The target is the phosphoribosylformylglycinamidine synthase subunit PurQ from Mycobacterium leprae.

Target sequence: MNARIGVITFPGTLDDVDAARAARHVGAEAVSLWHADADLKGVDAVVVPGGFSYGDYLRAGAIARLSPIMTEVVDAVQRGMPVLGICNGFQVLCEAGLLPGALIRNVGLHFICRDVWLRVISTSTAWTSRFEPETDLLVSLKSGEGRYVASENVLDELDGEGRVVFRYHDNINGSLRDIAGISSANGRVVGMMPHPEHAIEVLTGPSDDGLGLFYSALDSVLAS

Starting nanobody, numbered sequentially along the chain: EVQVVESGGGLVQPGGSLRLSCAASGFSFDTIPNLMGWYRQAPGNQHERVAIINRRGNTYYPDSVKGRFTISRDNAKNTGYLQMNSLKSEDTAVYYCATELRRRGFKYQKYWGQGTQVTVSS

Computed backbone of the complex, before any changes:
Amino acid sequence: MNARIGVITFPGTLDDVDAARAARHVGAEAVSLWHADADLKGVDAVVVPGGFSYGDYLRAGAIARLSPIMTEVVDAVQRGMPVLGICNGFQVLCEAGLLPGALIRNVGLHFICRDVWLRVISTSTAWTSRFEPETDLLVSLKSGEGRYVASENVLDELDGEGRVVFRYHDNINGSLRDIAGISSANGRVVGMMPHPEHAIEVLTGPSDDGLGLFYSALDSVLAS
Amino acid sequence: EVQVVESGGGLVQPGGSLRLSCAASGFSFDTIPNLMGWYRQAPGNQHERVAIINRRGNTYYPDSVKGRFTISRDNAKNTGYLQMNSLKSEDTAVYYCATELRRRGFKYQKYWGQGTQVTVSS
């Protein structure tokens, strides 16, 4: 039985192709999920990709509130569905109430497009079990609204509950506490700003370090 | 058995230089994707990452050593290196090398050396 990873497609999404390729690369079936459909097609996990134009953060909120597919994702999360939100997809998860905090304009007000080093903080999520704590990953950061913010109480809760999943080594977008990614309380939902789906092959990306997230998802699906 | 062994530690005066070596065995740099790193631990402190290098040669250094330390690797010799220049008393620590194997379909595994003492004092 092959794991089936749903990849959500929104109008203007470009990174859905890369997420589908990452899923297939680790041996899963990639299933396209159109945002206007209310059908997850029996998938075992969901990726919410990014790739919206920078400056399009208002659209992320509309997608979160209005897309029929996101209603199904929220319901599936209640049943334990593993979900990964990447870049704009992370913002969609925050707007949908599945993750706390928000993503706002980078501190320098410039679009960032460069490779960044992350370290893995939590390995107890559905998307990070293949890593050891403090594993170093080189992945692409491509965003204009990549600065993670939350109230001090939320930040303290994230730290105290082990829900910070990734931190930047060099914090170039101004994200609070160097947060590059976080999880839900049960670790099944992860949001991250850098692009693991662009780090699946050494010849075409900064590394193949992103494969670990997709292998982790397979382990989570098969253990269910 | 995967192992890494450090060498090159010692006593040096402030402003001096040392070159550490990390010899790997039980796998080949050419056949197994891996990340090499150097870490240090002073008494009473936790490990501090001081340099990492991936298979493509991309590196990272924290601000505390950037510009003074250089990591490199020689895949033909299965060896990583840390060149440490302009050493300060604050650099005194046990230095460990580590490799993290990035095998597809397997959990990423990190292997640590036993450490080599570096002491910077007058």

All structures and outcomes here are computed predictions, and none has been measured in an experiment.

Would the F106Y mutant be predicted to bind PurQ less well than the starting sequence? No, about as well. In the binder's CDR3 loop, either ring only grazes target R130, and the added hydroxyl finds no partner. The start remains the parent sequence, the best design so far.

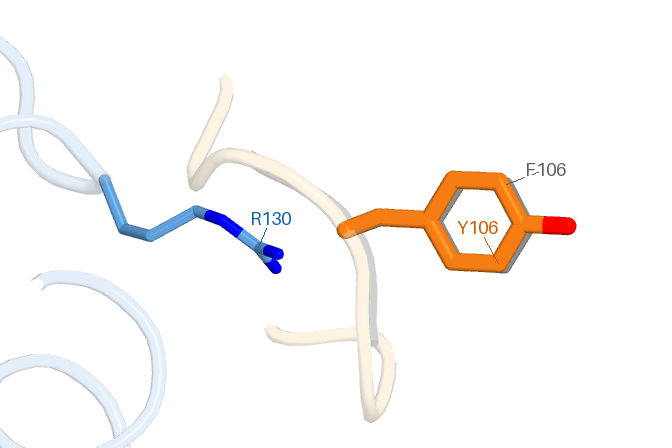
F106Y near target R130, with the old side chain gray, the new one orange and target residues blue. In every panel, a dashed line is a polar contact in that particular model; the description keeps to bonds found in a majority of the models.

Is R56L+F106Y expected to strengthen binding? Yes, and it becomes the parent sequence. In CDR2, leucine gives up arginine's hydrogen bond to the target's G205 backbone but still rests against V202, while binder R55 gains a salt bridge with target D208. Since F106Y alone was neutral, R56L probably makes the difference, perhaps because leucine suits a nonpolar valine neighbor.

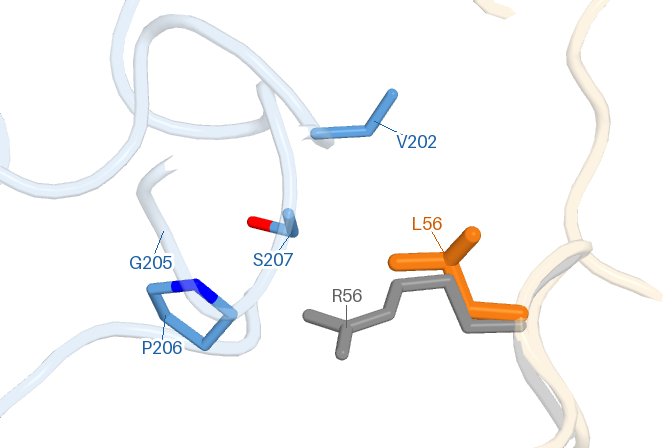
R56L beside target V202, G205, P206 and S207.

Is Q109S predicted to be affinity-enhancing, affinity-reducing or neutral? Neutral, so it is not kept. Glutamine and serine at this CDR3 position both merely brush target E132. Contacts lost elsewhere, including binder R55's salt bridge, carry no evident cost.

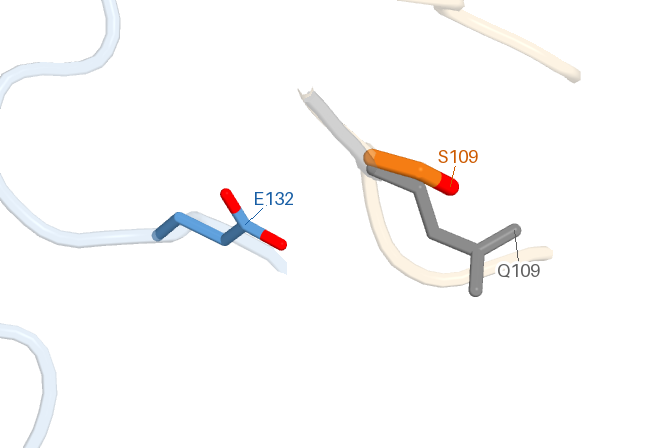
Q109S next to target E132.

Does K107N+Y108V+K110I raise, lower or preserve predicted binding? It lowers it greatly, and the binder can no longer be placed reliably. In the parent sequence, these CDR3 residues lie against target R130, F131 and T135, and their backbone hydrogen-bonds to R130 and E132. The stretch probably anchors the loop, though no single mutation can be blamed.

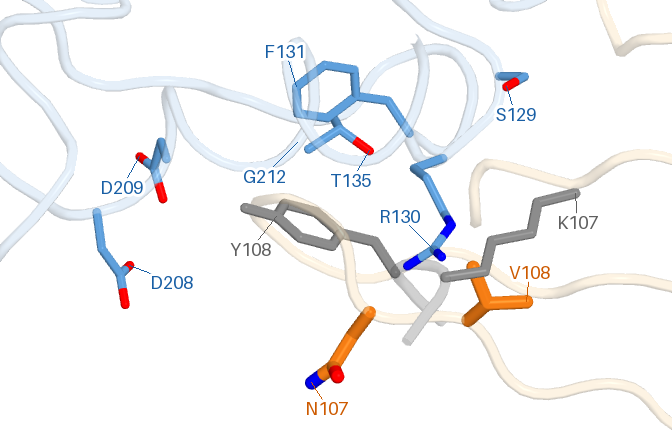
Y108V and K107N amid target residues including R130, F131, T135 and D209.

If the binder carried E100Q+K107Y+Q109S, would its modelled binding get stronger? Yes, and all three mutations are carried forward. In CDR3, Q100 lies against target T135 and D136 and hydrogen-bonds to the D136 backbone, while binder Y107 adds a hydrogen bond to target R130. Binder Y106 and Y108 now bond to target D208 and D209, respectively. Removing a negative charge beside an aspartate plausibly helps, but the gain belongs to the group.

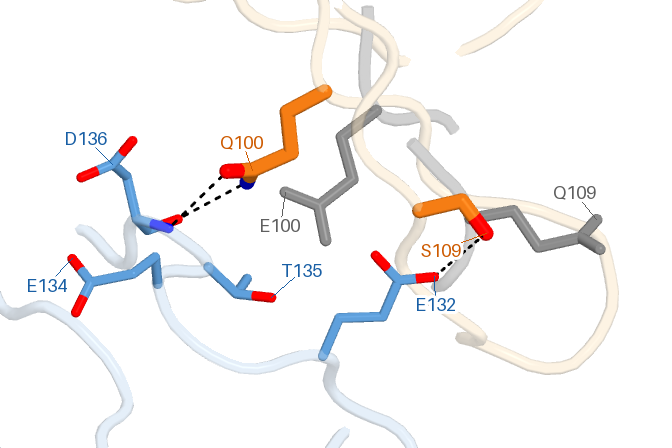
E100Q and Q109S with target E132, E134, T135 and D136.

Would Y106S be expected to bind less well than this new parent sequence? Yes, less well. The tyrosine now lies across target D208, L211 and Y215, whereas serine only skims R130 and E132. Binder G105 and Y108 also lose their backbone bonds to target R130, suggesting that the ring helps seat the whole loop.

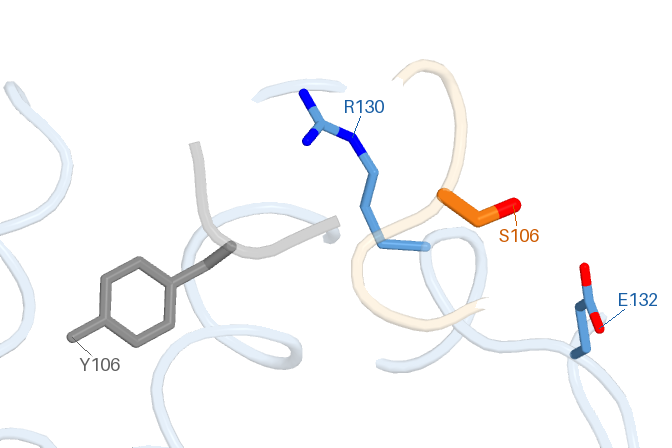
Y106S near target R130 and E132, with the old binder laid onto the new pose.

Is Y106L+Y108E likely to strengthen predicted binding? No, it weakens it. Leucine still covers target L211 and Y215 but cannot hydrogen-bond to D208. Glutamate keeps the contact with target F131 while losing those with R130, T135 and D209. An acid probably sits poorly near that aspartate, although either mutation could contribute.

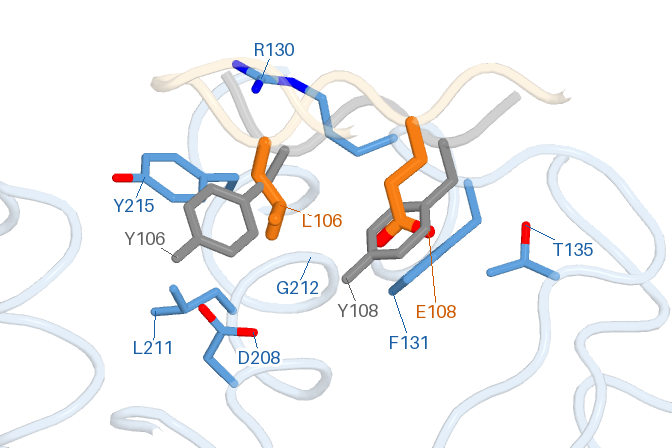
Y106L and Y108E with target residues including F131, D208, L211 and Y215.

Should L35D+L56R+Y106G be classed as enhancing, reducing or neutral for computed affinity? Reducing. In CDR1, aspartate abandons leucine's contact with target W117 and brings negative charge close to D209. Glycine removes the ring that covered target L211 and Y215. The restored binder R56 bonds to the backbone of target V202 and G205, which evidently does not compensate.

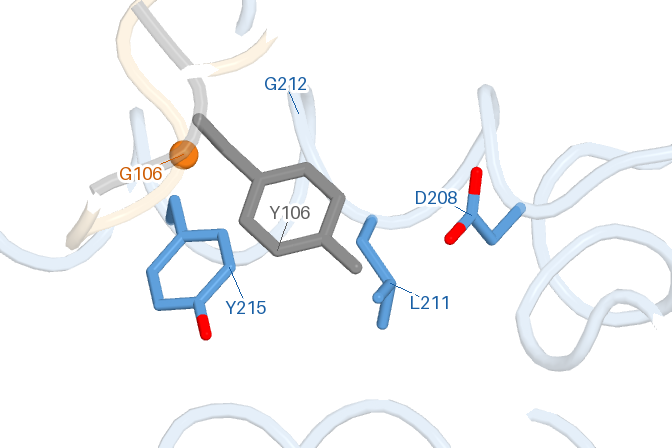
Y106G facing target D208, L211, G212 and Y215.

Is P33R+Q100E+Y106F predicted to raise, lower or preserve binding? It lowers it sharply. R33 in CDR1 gains a salt bridge with target D208, but binder E100 puts a negative charge beside target D136, and F106 keeps its packing without the hydrogen bond. Binder K110 also loses its salt bridge to target D136. Repulsion there is a plausible cause, though it is not isolated.

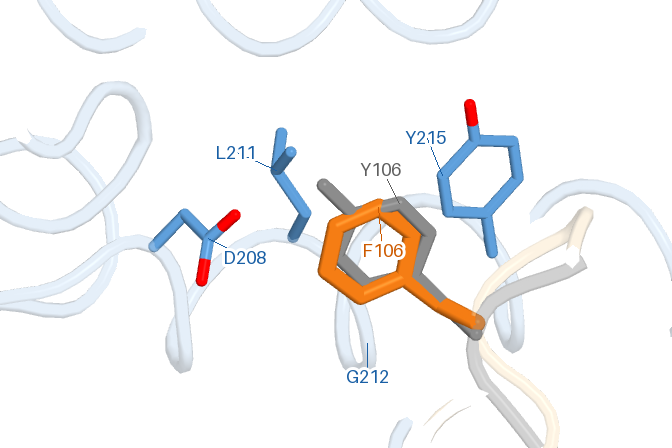
Y106F against target D208, L211, G212 and Y215.

With Y107E, would predicted binding get stronger? No, it would weaken instead. Glutamate might seem a natural partner for target R130, yet it hardly reaches the arginine, and tyrosine's packing and hydrogen bond both disappear. An opposite charge nearby seems a poor substitute for direct contact.

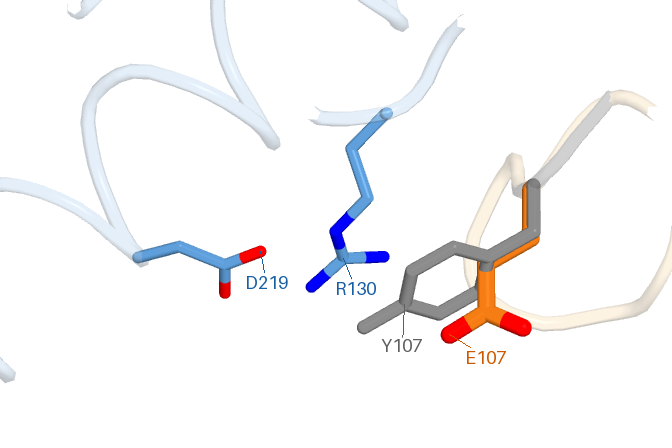
Y107E with target R130 and D219.

Would R55Y be predicted to bind less well than the parent sequence? No, slightly better, and it is carried forward. In the parent sequence this CDR2 arginine has no lasting partner, whereas tyrosine hydrogen-bonds to target D208. Binder L56 and N58 also gain contacts with target S207 and W117, respectively, so the loop may settle more snugly.

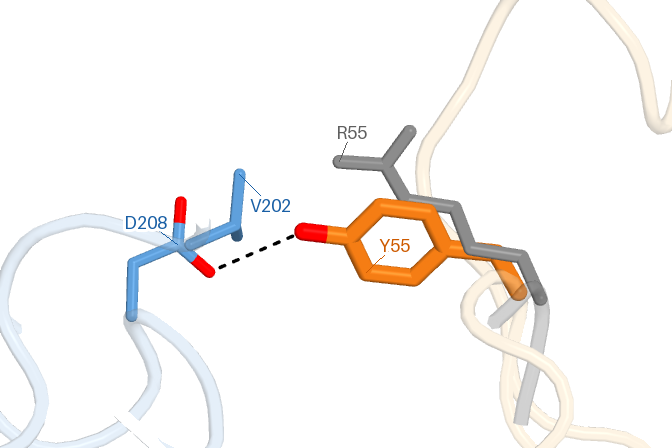
R55Y near target V202 and D208.

Is N58V+Q100Y+Y108V expected to strengthen binding? No, it weakens it severely, leaving no dependable model of the complex. In the parent sequence, N58 in CDR2 touches target W117 and L138, Q100 bonds to target D136, and Y108 spans target F131, T135 and L137. Both mutants carrying Y108V fare this way, which suggests that valine cannot replace the ring, although it never appears alone.

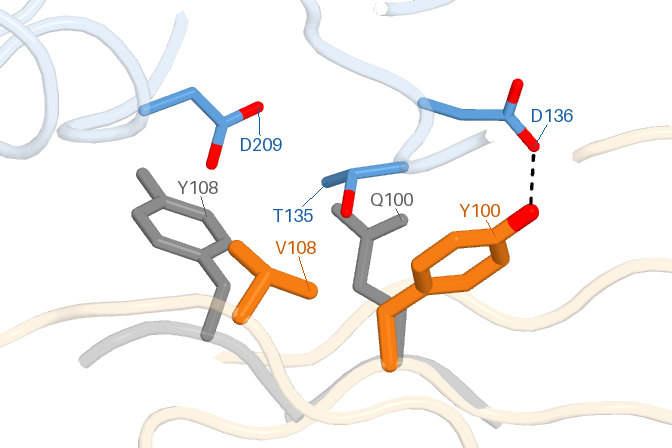
Y108V and Q100Y near target T135, D136 and D209, with the old binder laid onto the new pose.

Is L35S+Y106F modelled as affinity-enhancing, affinity-reducing or neutral? Neutral, and the parent sequence stays. Serine lets go of target W117, while phenylalanine covers D208, L211, G212 and Y215 without a hydrogen bond. The ring at binder position 106 therefore seems to matter more than its hydroxyl, making Y106F an unlikely main cause of the earlier drop with P33R+Q100E+Y106F.

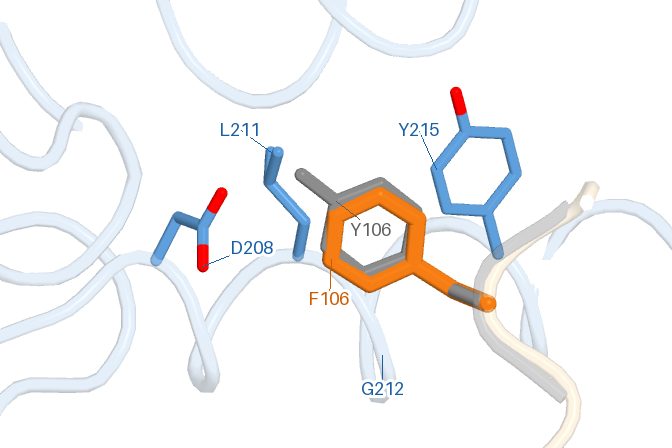
Y106F alongside target D208, L211, G212 and Y215.

Does K110I raise, lower or preserve computed binding? It preserves it, and is not adopted. Isoleucine loses the salt bridge with target D136 and the bond to the E134 backbone, but leans on E132 and E134 and keeps the main-chain bond to E132. This points to the other mutations as the likelier trouble in K107N+Y108V+K110I.

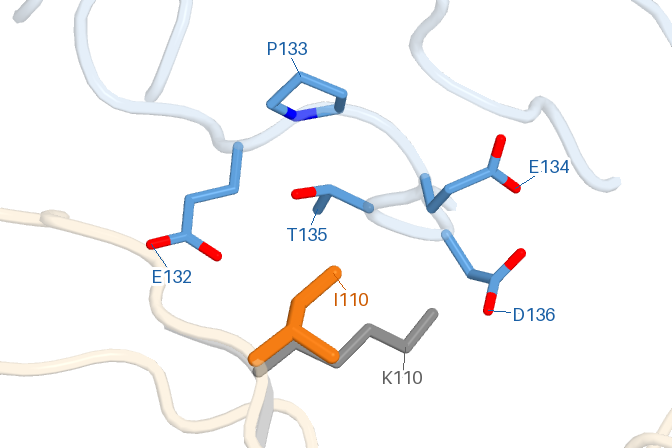
K110I along target residues E132 to D136.

If the binder carried Y106G+Y107R, would its predicted binding get stronger? No, it would weaken. Arginine forms a salt bridge with target D219 and bonds to the S129 backbone, but sits close to the positively charged R130. Glycine largely vacates the target's L211 and Y215 patch, a loss consistent with the other mutants that have a tiny residue here.

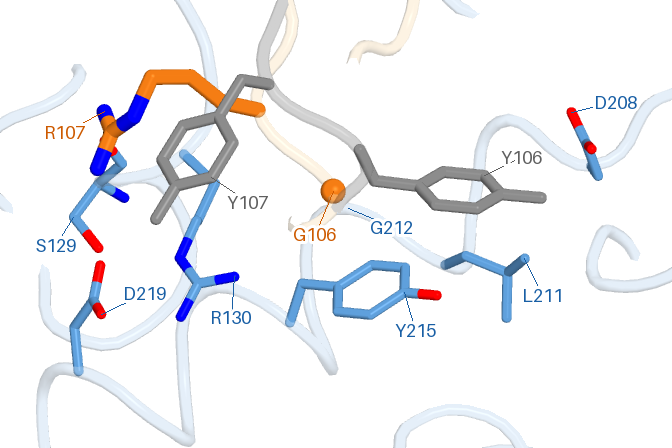
Y106G and Y107R among target residues including R130, L211, Y215 and D219.

Would T59F+Y60T+R102H be expected to bind less well than the parent sequence? Yes, far less well. In CDR2, position 59 loses its backbone bond to target W117, and T60 keeps touching W117 but no longer reaches target H169. In CDR3, histidine trades a salt bridge with target D208 for a hydrogen bond. The binder's framework R49 also loses its salt bridges to target E134 and D136, so the damage is widespread and cannot be assigned to one mutation.

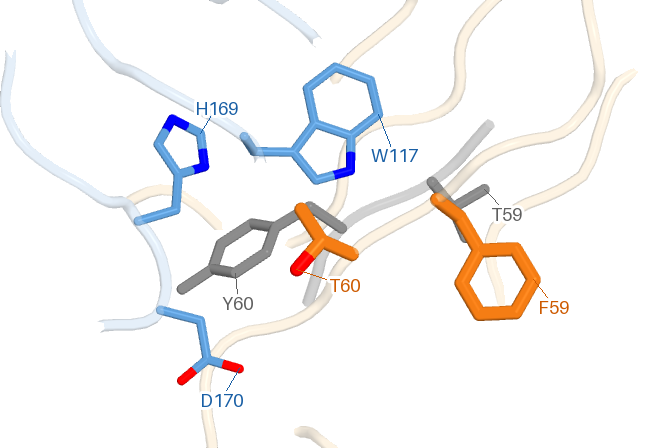
Y60T and T59F beside target W117, H169 and D170.

Is N58W likely to strengthen modelled binding? No, it is about neutral and is not kept. Tryptophan meets target W117 and L138 just as asparagine does, while binder Y55 loses its bond to target D208. The extra bulk appears to buy nothing overall.

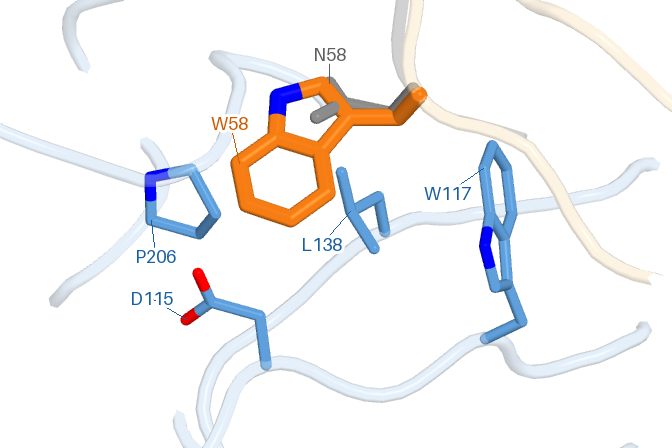
N58W with target D115, W117, L138 and P206.

Would K110R enhance predicted affinity, reduce it or be neutral? It would be neutral, so lysine stays. Arginine reproduces the hydrogen bonds to target E132 and E134 and the salt bridge with D136, as befits another long, positive side chain.

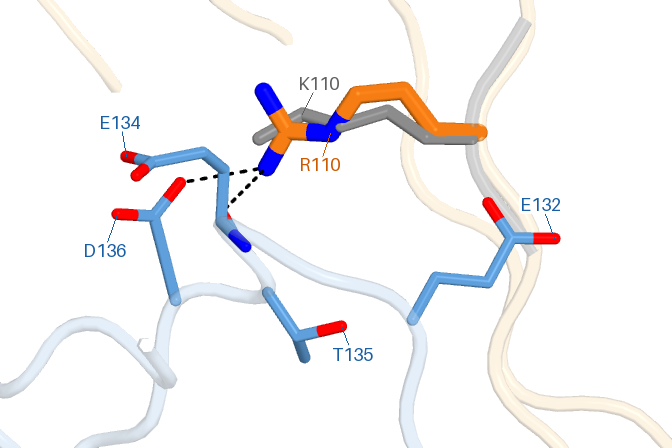
K110R near target E132, E134, T135 and D136.

The best design overall carries R55Y+R56L+E100Q+F106Y+K107Y+Q109S. It is predicted to bind far better than the start, with a confidently modelled interface.

Final sequence: EVQVVESGGGLVQPGGSLRLSCAASGFSFDTIPNLMGWYRQAPGNQHERVAIINYLGNTYYPDSVKGRFTISRDNAKNTGYLQMNSLKSEDTAVYYCATQLRRRGYYYSKYWGQGTQVTVSS

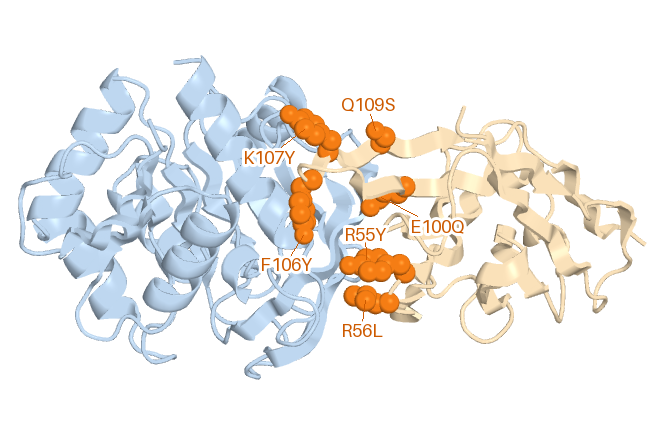
The whole final complex, with the target pale blue, the binder pale orange and side chains that differ from the start as orange spheres.

Against PurQ, the predictions favor an aromatic run in the binder's CDR3: tyrosine or phenylalanine at 106 over target L211 and Y215, tyrosine at 107 against target R130, and tyrosine at 108 across target F131 and T135. They also favor neutral glutamine at 100 beside target D136, though that evidence comes only from combined mutations. In CDR2, they prefer leucine at 56 against target V202 and, slightly, tyrosine at 55 bonding to target D208. Binder T59, Y60 and R102 seem worth keeping as a group, along with the salt bridges from framework R49 to target E134 and D136.

Binder positions 58, 109 and 110 tolerate the single substitutions tried. The predictions disfavor serine or glycine at 106 and glutamate at 107, as well as combinations that strip the ring from 108 or put acids at 35 or 100, near the target's own aspartates.